Engineer: How does a binder cover a stretch of oily helical surface while also satisfying the charged and polar groups around it? That is the problem posed by this site on the metal/formaldehyde-sensitive transcriptional repressor.

The target sequence is: MAHTIHNQKKLLARVRRIRGQAEGLERSLEGQRDCLDILQQITSMRGAISGLMAEVIDGHVQEHIANIKDERERTKGANELMDILRSYLK

The starting minibinder, 89 residues long, is: SQAEDDAKDAIQALIKLAKVYSQNPPADEEARRKLAKAILKLLEDNLDDDMIKAFSAEPEEDKKALKDFLREYVDDPKVEEVIKKLESQ

Predicted starting complex, target first:
């Protein structure tokens, strides 16, 4: 709904930033940039992906748990989060 | 690293979950106990240096929220064992 639209805009902004970083990395490799520069770009992209993941998890908590009033539905959302975390931590 | 980031995300998610269920306790106490036991098991199964570091990095009030939730809804001495290990750094 309206909350999904706000979260979607924030998520898309993060994805677009990552895409730009990947394009920059491509140009650096084509231009034979120094290895340390390449490693710094990769490290920055890794941080951006981690930030995206954290935002997606936060959105799940807000949309499917915190903002849900029905106890059964909220518990279903909580169980889904637990399944995600168990898979994620393998 | 990826393992450190995964542990951080997991700890933050578990804290948020504990806060929601502490602030909006459902009438169904069985559901709360089952969730608390699931959280404890996830922590126990993944208890390594990355998880300990992730927990120690959280604000004291957030750490307290998770610990209090586990203590209130899990009647098992394993709770204190897991908490002690999480606080070992």
């Amino acid at each position: 709904m309206a909350h999904t639209i706000h979260n979607q805009k924030k998520l898309l902004a993060r994805v677009r930033r990552i895409r730009g970083q990947a394009e920059g990395l491509e140009r650096s490799l084509e231009g034979q940039r120094d290895c340390l520069d390449i490693l710094q770009q990769i490290t920055s992209m890794r941080g951006a992906i981690s930030g995206l993941m954290a935002e997606v998890i936060d959105g799940h908590v807000q949309e499917h748990i915190a903002n849900i009033k029905d106890e059964r539905e909220r518990t279903k959302g909580a169980n889904e989060l637990m399944d995600i975390l168990r898979s994620y931590l393998k | 690293s990826q393992a450190e980031d995964d542990a951080k995300d997991a700890i933050q998610a578990l804290i948020k979950l504990a806060k929601v269920y502490s602030q909006n306790p459902p009438a169904d106490e069985e559901a709360r106990r089952k969730l608390a036991k699931a959280i404890l098991k996830l922590l126990e199964d993944n208890l390594d240096d990355d998880m300990i570091k992730a927990f120690s990095a959280e604000p004291e009030e957030d750490k307290k929220a998770l610990k209090d939730f586990l203590r209130e809804y899990v009647d098992d001495p394993k709770v204190e064992e897991v908490i002690k290990k999480l606080e070992s750094q």

Analyst: The binder lays its first two helices across the target's Met82, Leu85 and Leu89, with charged groups such as Asp58, Glu71 and Arg74 elsewhere on that surface. All structures and outcomes here are computed, not measured, with each edit judged by how a model scores the predicted interface. Every round edits the best binder so far, called the reference.

Engineer: What do A10G, Y21A and A27T do together? Binder Ala10 touches target Leu89, Tyr21 lies against target Arg74 and Ala78 and hydrogen-bonds to Thr75, and the Ala27 backbone bonds to target Glu71.

Analyst: The variant is far inferior by the score, and the model cannot place it reliably. Glycine may loosen the first helix while the missing ring removes packing, but no single edit can be blamed.

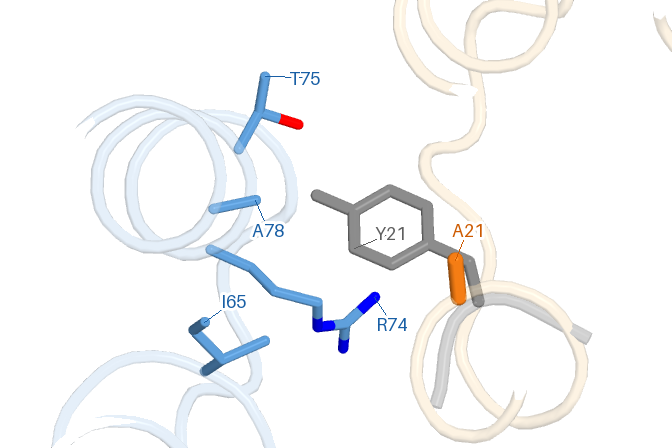
Y21A, overlaid on the reference pose near target Ile65, Arg74, Thr75 and Ala78, with the old side chain gray, the new one orange and target residues blue. Dashes in these pictures mark polar contacts in a single prediction; the text counts only contacts that most of the models share.

Engineer: And D9I? In the first helix, binder Asp9 rests against target Ala54 and Tyr88, hydrogen-bonding to the latter.

Analyst: It is predicted to strengthen binding, so D9I joins the reference. Ile9 keeps both neighbours and adds target Ser50 and Met53. This largely nonpolar spot probably suits a branched hydrocarbon better than a carboxylate that must shed water.

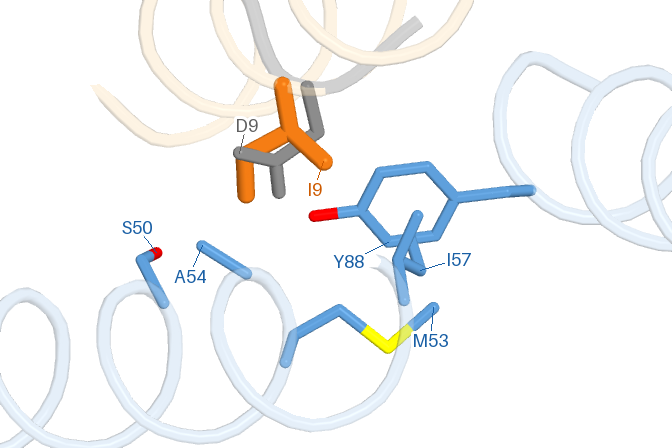
D9I beside target Ser50, Met53, Ala54, Ile57 and Tyr88.

Engineer: Along that helix, binder Lys16 forms a salt bridge with target Asp58. How does K16Y fare?

Analyst: It underperforms in silico. The ring meets target Val61, but the salt bridge goes and binder Val20 leaves target Ala66. The new packing apparently cannot repay those losses.

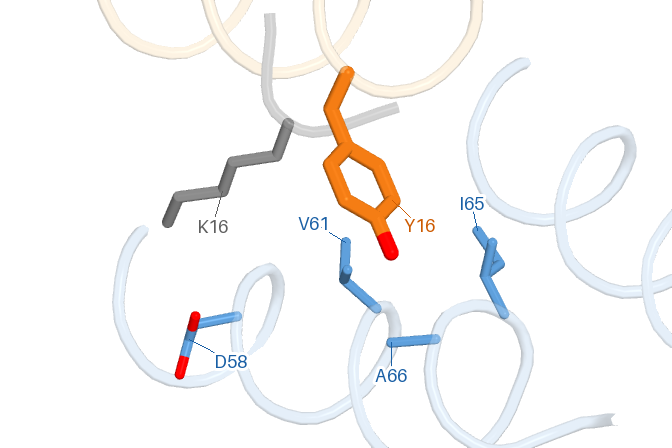
K16Y near target Asp58, Val61, Ile65 and Ala66.

Engineer: What about A13L, where the binder's mid-helix alanine touches target Leu85?

Analyst: Binding is predicted to weaken sharply. Leu13 reaches target Ile57, Val61 and Leu81 as well as Leu85, so the contacts alone don't explain it. Perhaps the helices sit too close here to accept more bulk.

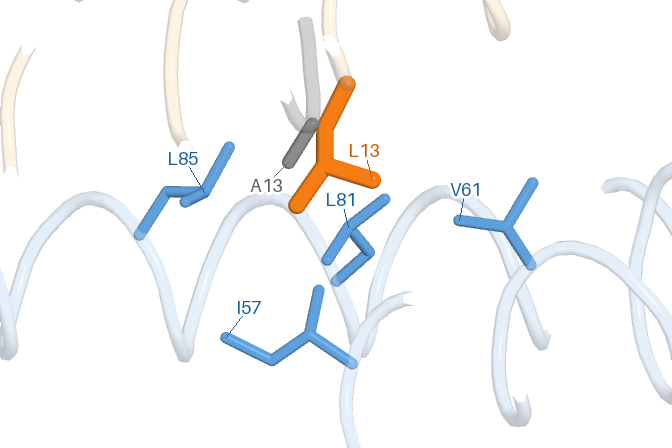
A13L among target Ile57, Val61, Leu81 and Leu85.

Engineer: Take A10K, K16L and L42F together. Binder Ala10 meets target Leu89, Lys16 pairs with target Asp58, and Leu42, in the second helix, spans target Met82, Leu85, Arg86 and Leu89.

Analyst: That combination is inferior by the score. Lys10 still touches target Leu89, Leu16 lies against target Asp58 and Val61 without a charge pair, and Phe42 loses Leu89. Binder Asp6 and Ile9 both leave target Tyr88, with Ile9 picking up Leu89. Any of these shifts could contribute.

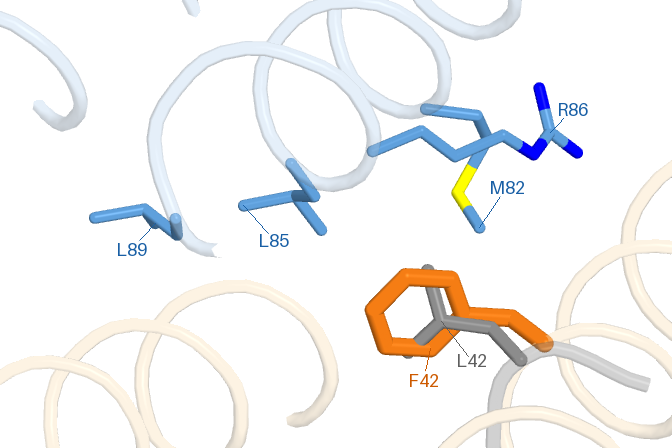
L42F against target Met82, Leu85, Arg86 and Leu89.

Engineer: What does L42A do alone, against that same target patch?

Analyst: It underperforms heavily in silico. Ala42 only grazes target Met82, suggesting that leucine's reach across the hydrophobic patch is a mainstay of the interface.

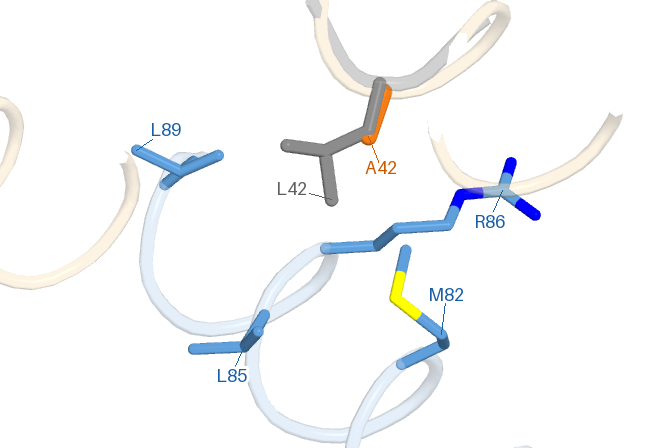
L42A facing target Met82, Leu85, Arg86 and Leu89.

Engineer: Early in the first helix, binder Asp6 contacts and hydrogen-bonds to target Tyr88. What happens with D6Q?

Analyst: The variant is superior by the score, and the reference now carries D6Q with D9I. Gln6 stays against Tyr88 and bonds to its backbone. A longer, neutral amide may reach that partner at less cost than tucking a charge beside the ring.

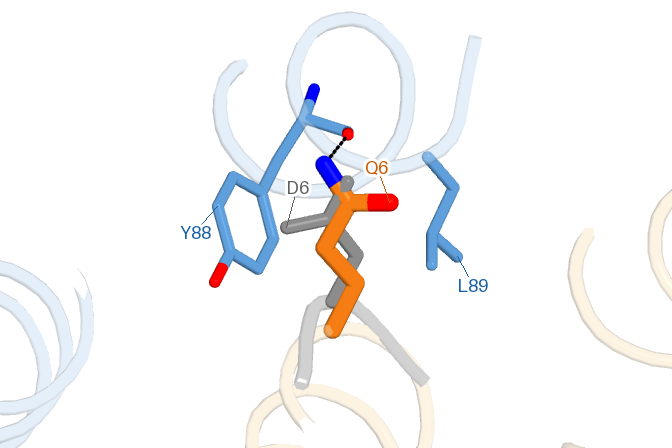
D6Q beside target Tyr88 and Leu89.

Engineer: How about A27Y, in the binder loop whose Ala27 backbone bonds to target Glu71?

Analyst: The score is essentially unchanged, so the reference stands. Tyr27 trades that bond for packing against target Arg74, and binder Tyr21 bonds to the Arg74 backbone, while binder Leu17 leaves target Ile65. Gains and losses seem to cancel.

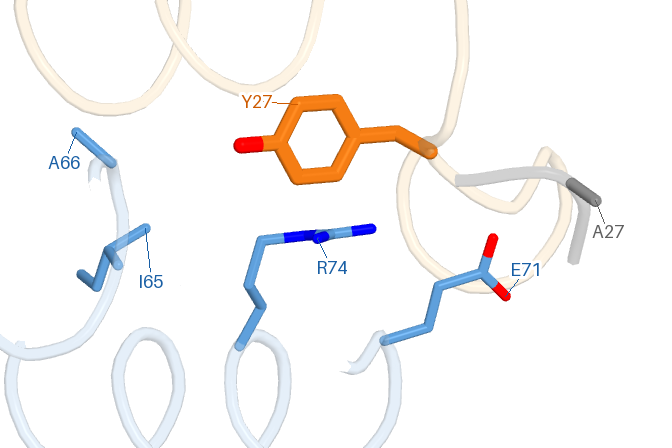
A27Y near target Ile65, Ala66, Glu71 and Arg74, with the old binder overlaid on the new pose.

Engineer: Returning to binder Ala13, opposite target Leu85, what does A13Y give?

Analyst: A far inferior design by the score. Tyr13 contacts target Ile57, Asp58 and Val61 and hydrogen-bonds to Asp58, but leaves Leu85, and binder Asp5 loses its packing against target Ser50. Together with the leucine result, this suggests room for only a small residue.

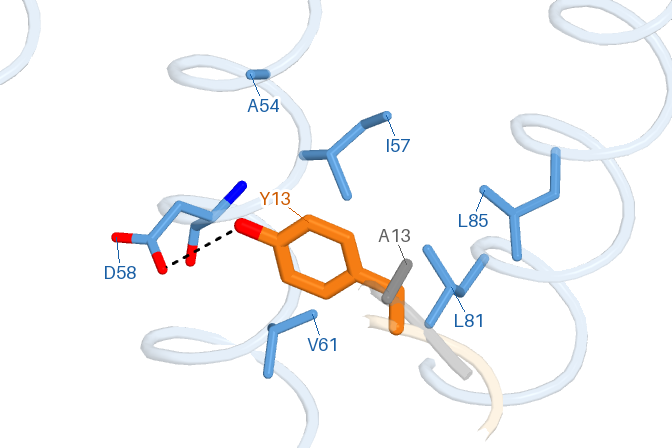
A13Y among target Ala54, Ile57, Asp58, Val61, Leu81 and Leu85.

Engineer: Consider V20L, P26Q and L42I. Binder Val20 touches target Ile65 and Ala66, the loop's Pro26 meets target Glu71, and Leu42 covers the patch around target Leu85.

Analyst: Together they are predicted to weaken binding. Leu20 keeps its partners, Gln26 has no stable one, and Ile42 retains only target Met82 and Arg86. Binder Leu17 also loses target Ile65, and Ala27 its bond to Glu71. Isoleucine's shape may cover the patch poorly, though its effect isn't isolated.

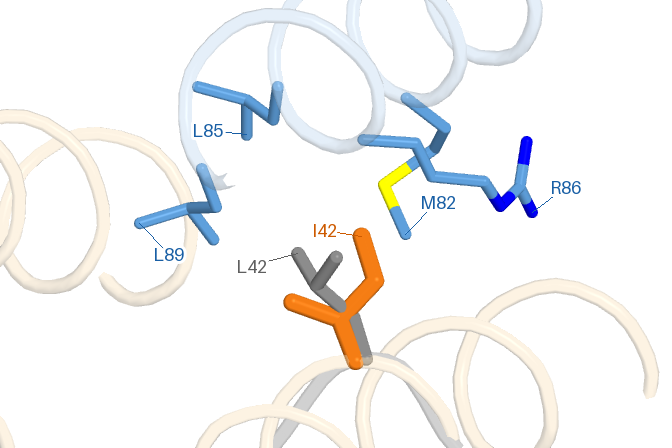
L42I opposite target Met82, Leu85, Arg86 and Leu89.

Engineer: And A10L, replacing the binder methyl group that touches target Leu89?

Analyst: In silico, it underperforms. Leu10 contacts target Leu85 instead, while binder Gln6 and Ile9 exchange target Tyr88 for Leu89. The variant containing A10K also loses Tyr88, so bulk here may displace this end of the helix.

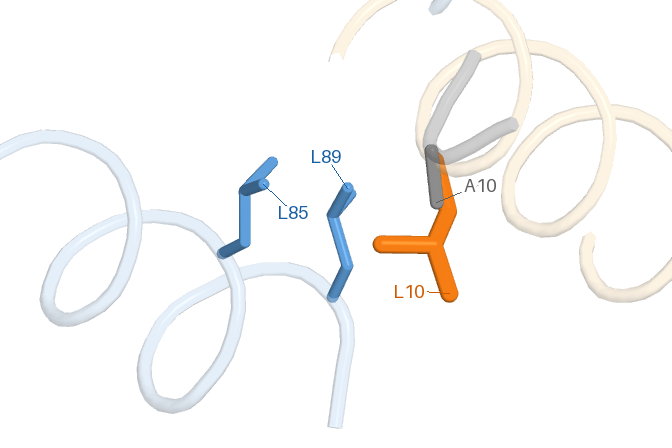
A10L beside target Leu85 and Leu89.

Engineer: The backbone of binder Asn24, in the loop, hydrogen-bonds to target Arg74. What comes of N24D?

Analyst: Predicted binding stays about level, and the edit isn't kept. Asp24 preserves the bond and adds a salt bridge to Arg74. Competition from water may leave such a pair with little net value.

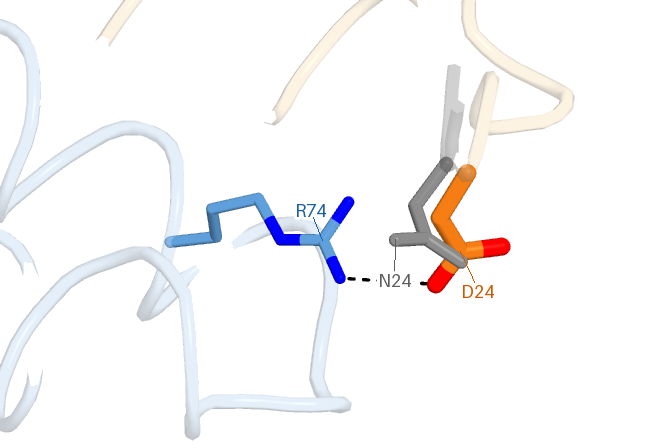
N24D next to target Arg74.

Engineer: From the third helix, binder Met51 reaches target Leu89. How does M51V compare?

Analyst: It roughly ties with the reference by the score. Val51 makes no consistent contact with the target, so methionine's touch appears dispensable.

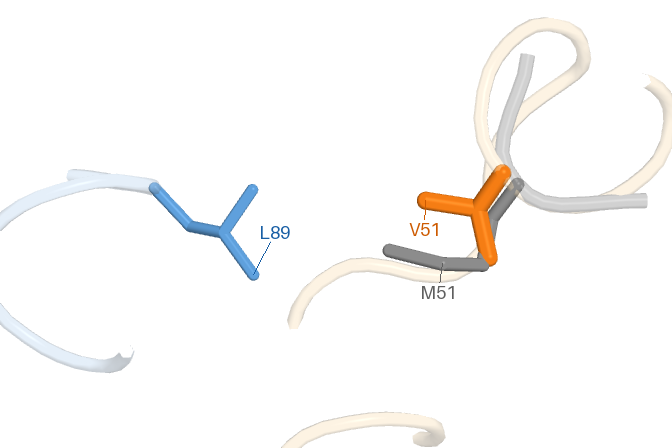
M51V near target Leu89.

Engineer: And M51I, at that same contact with target Leu89?

Analyst: Again there is little change in silico, and Met51 stays. Ile51 only brushes Leu89, which fits a peripheral role for this position.

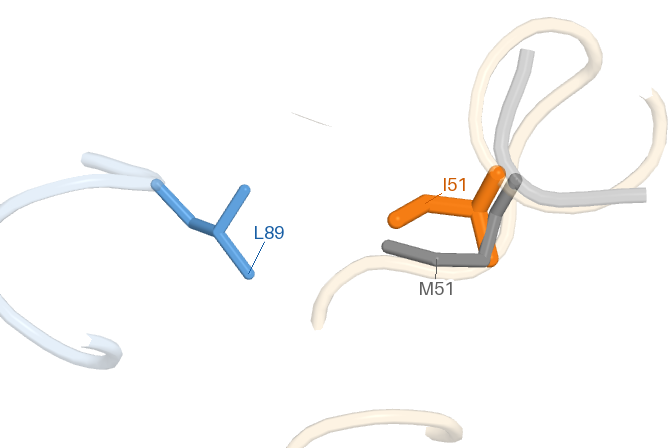
M51I near target Leu89.

Engineer: Binder Leu14, in the first helix, sits against target Met82 and Leu85. What does L14D do?

Analyst: It is predicted to weaken binding greatly. No dependable bound arrangement emerges, so new contacts can't be described. The likely cause is a charge forced against nonpolar side chains, along with the loss of leucine's packing.

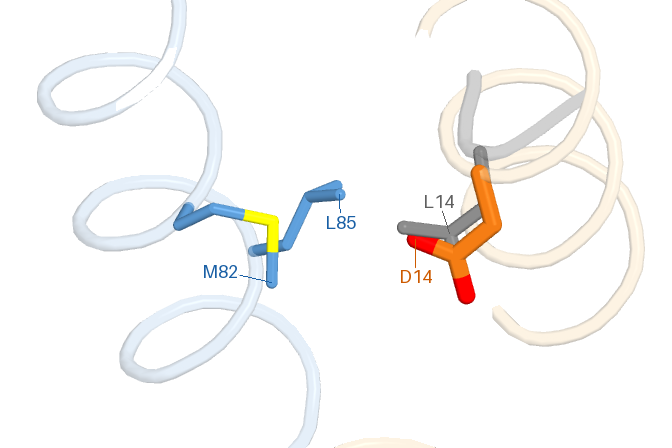
L14D, overlaid on the reference pose beside target Met82 and Leu85.

Engineer: What about Y21Q? In the current reference, the binder's ring lies against target Arg74 and Ala78.

Analyst: The two are comparable by the score, so Tyr21 remains. Gln21 just skims Arg74, but binder Asn24 now packs there. Binder Arg32 forms a salt bridge with target Glu71 while nearing the like-charged Arg74, and Ile9 loses target Ser50. Neighbours may be compensating for the ring.

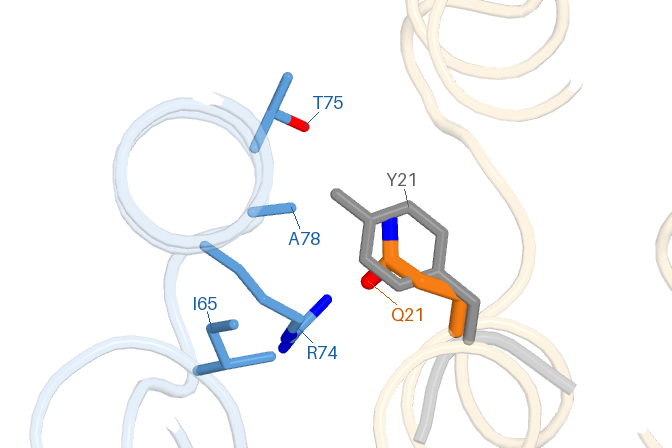
Y21Q near target Ile65, Arg74, Thr75 and Ala78.

Engineer: In the second helix, binder Ala38 lightly touches target Met82 and Arg86. How does A38S fare?

Analyst: Predicted binding hardly moves, and the reference is retained. Ser38 hydrogen-bonds to Arg86, and binder Tyr21 to the backbone of target Arg74. These bonds may merely replace ones to water.

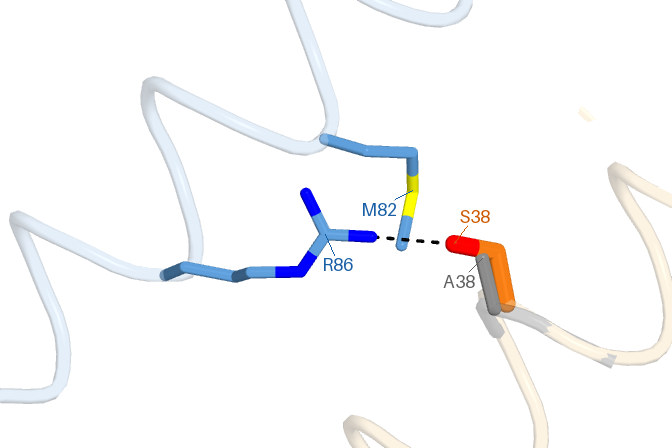
A38S beside target Met82 and Arg86.

Engineer: What of P26E, D28S and A38N together? In the binder loop, Pro26 rests on target Glu71 and Asp28 grazes it, while Ala38 skims target Met82 and Arg86.

Analyst: The trio outperforms the reference in silico and is carried forward. Ser28 hydrogen-bonds to Glu71 through both backbone and side chain, as the Ala27 bond disappears. Glu26 only brushes target Lys69, Glu71 and Arg74, and Asn38 does likewise with target Asn79, Met82 and Arg86. Binder Leu17 gains target Met82, and binder Ala31 gains Glu71. Replacing an acid near Glu71 with a hydrogen-bond donor plausibly helps, but the credit can't be divided.

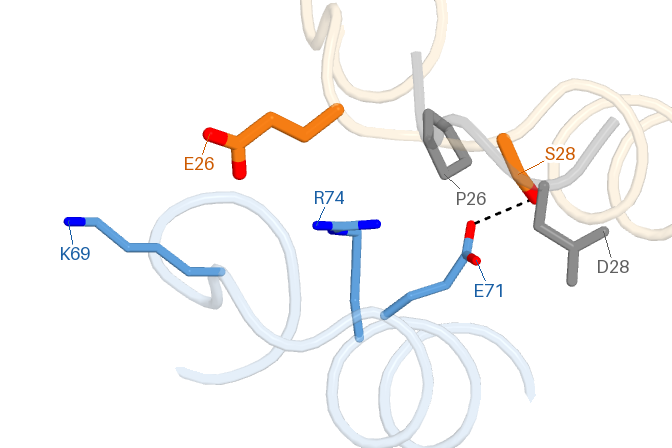
P26E and D28S near target Lys69, Glu71 and Arg74, with the old binder overlaid on the new pose.

Engineer: Which design ranks highest overall?

Analyst: The one carrying D6Q, D9I, P26E, D28S and A38N. It is far superior to the start by the score, and its interface is predicted with confidence.

Its sequence is: SQAEDQAKIAIQALIKLAKVYSQNPEASEEARRKLAKNILKLLEDNLDDDMIKAFSAEPEEDKKALKDFLREYVDDPKVEEVIKKLESQ

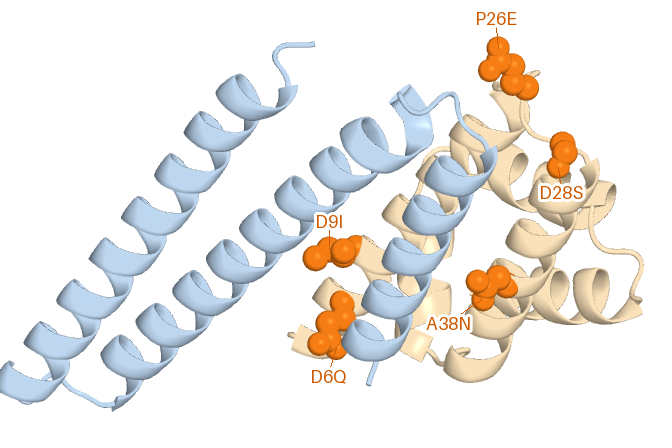
The whole final complex, with the target pale blue, the binder pale orange and side chains that differ from the start as orange spheres.

Engineer: So what does this target want from a binder?

Analyst: The predictions favor a hydrophobic centre, with binder Leu14 and Leu42 over target Met82 and Leu85, and Ile9 against target Met53 and Tyr88. Beside them, they favor small side chains, with alanine at binder positions 13 and 10.

Around that centre, they favor neutral Gln6 against target Tyr88 and, as a set, binder Glu26, Ser28 and Asn38, with the serine bonding to target Glu71. Lysine is preferred to tyrosine at binder position 16, although in the final model it lies against target Val61 without its earlier salt bridge. Binder positions 21, 24, 27 and 51 tolerate the single edits tried.

The modelled results argue against a charge at binder position 14, a shortened side chain at 42, and bulk at 13 or 10. Extra contacts alone don't ensure stronger predicted binding, because each side chain also has to suit the space and polarity it faces.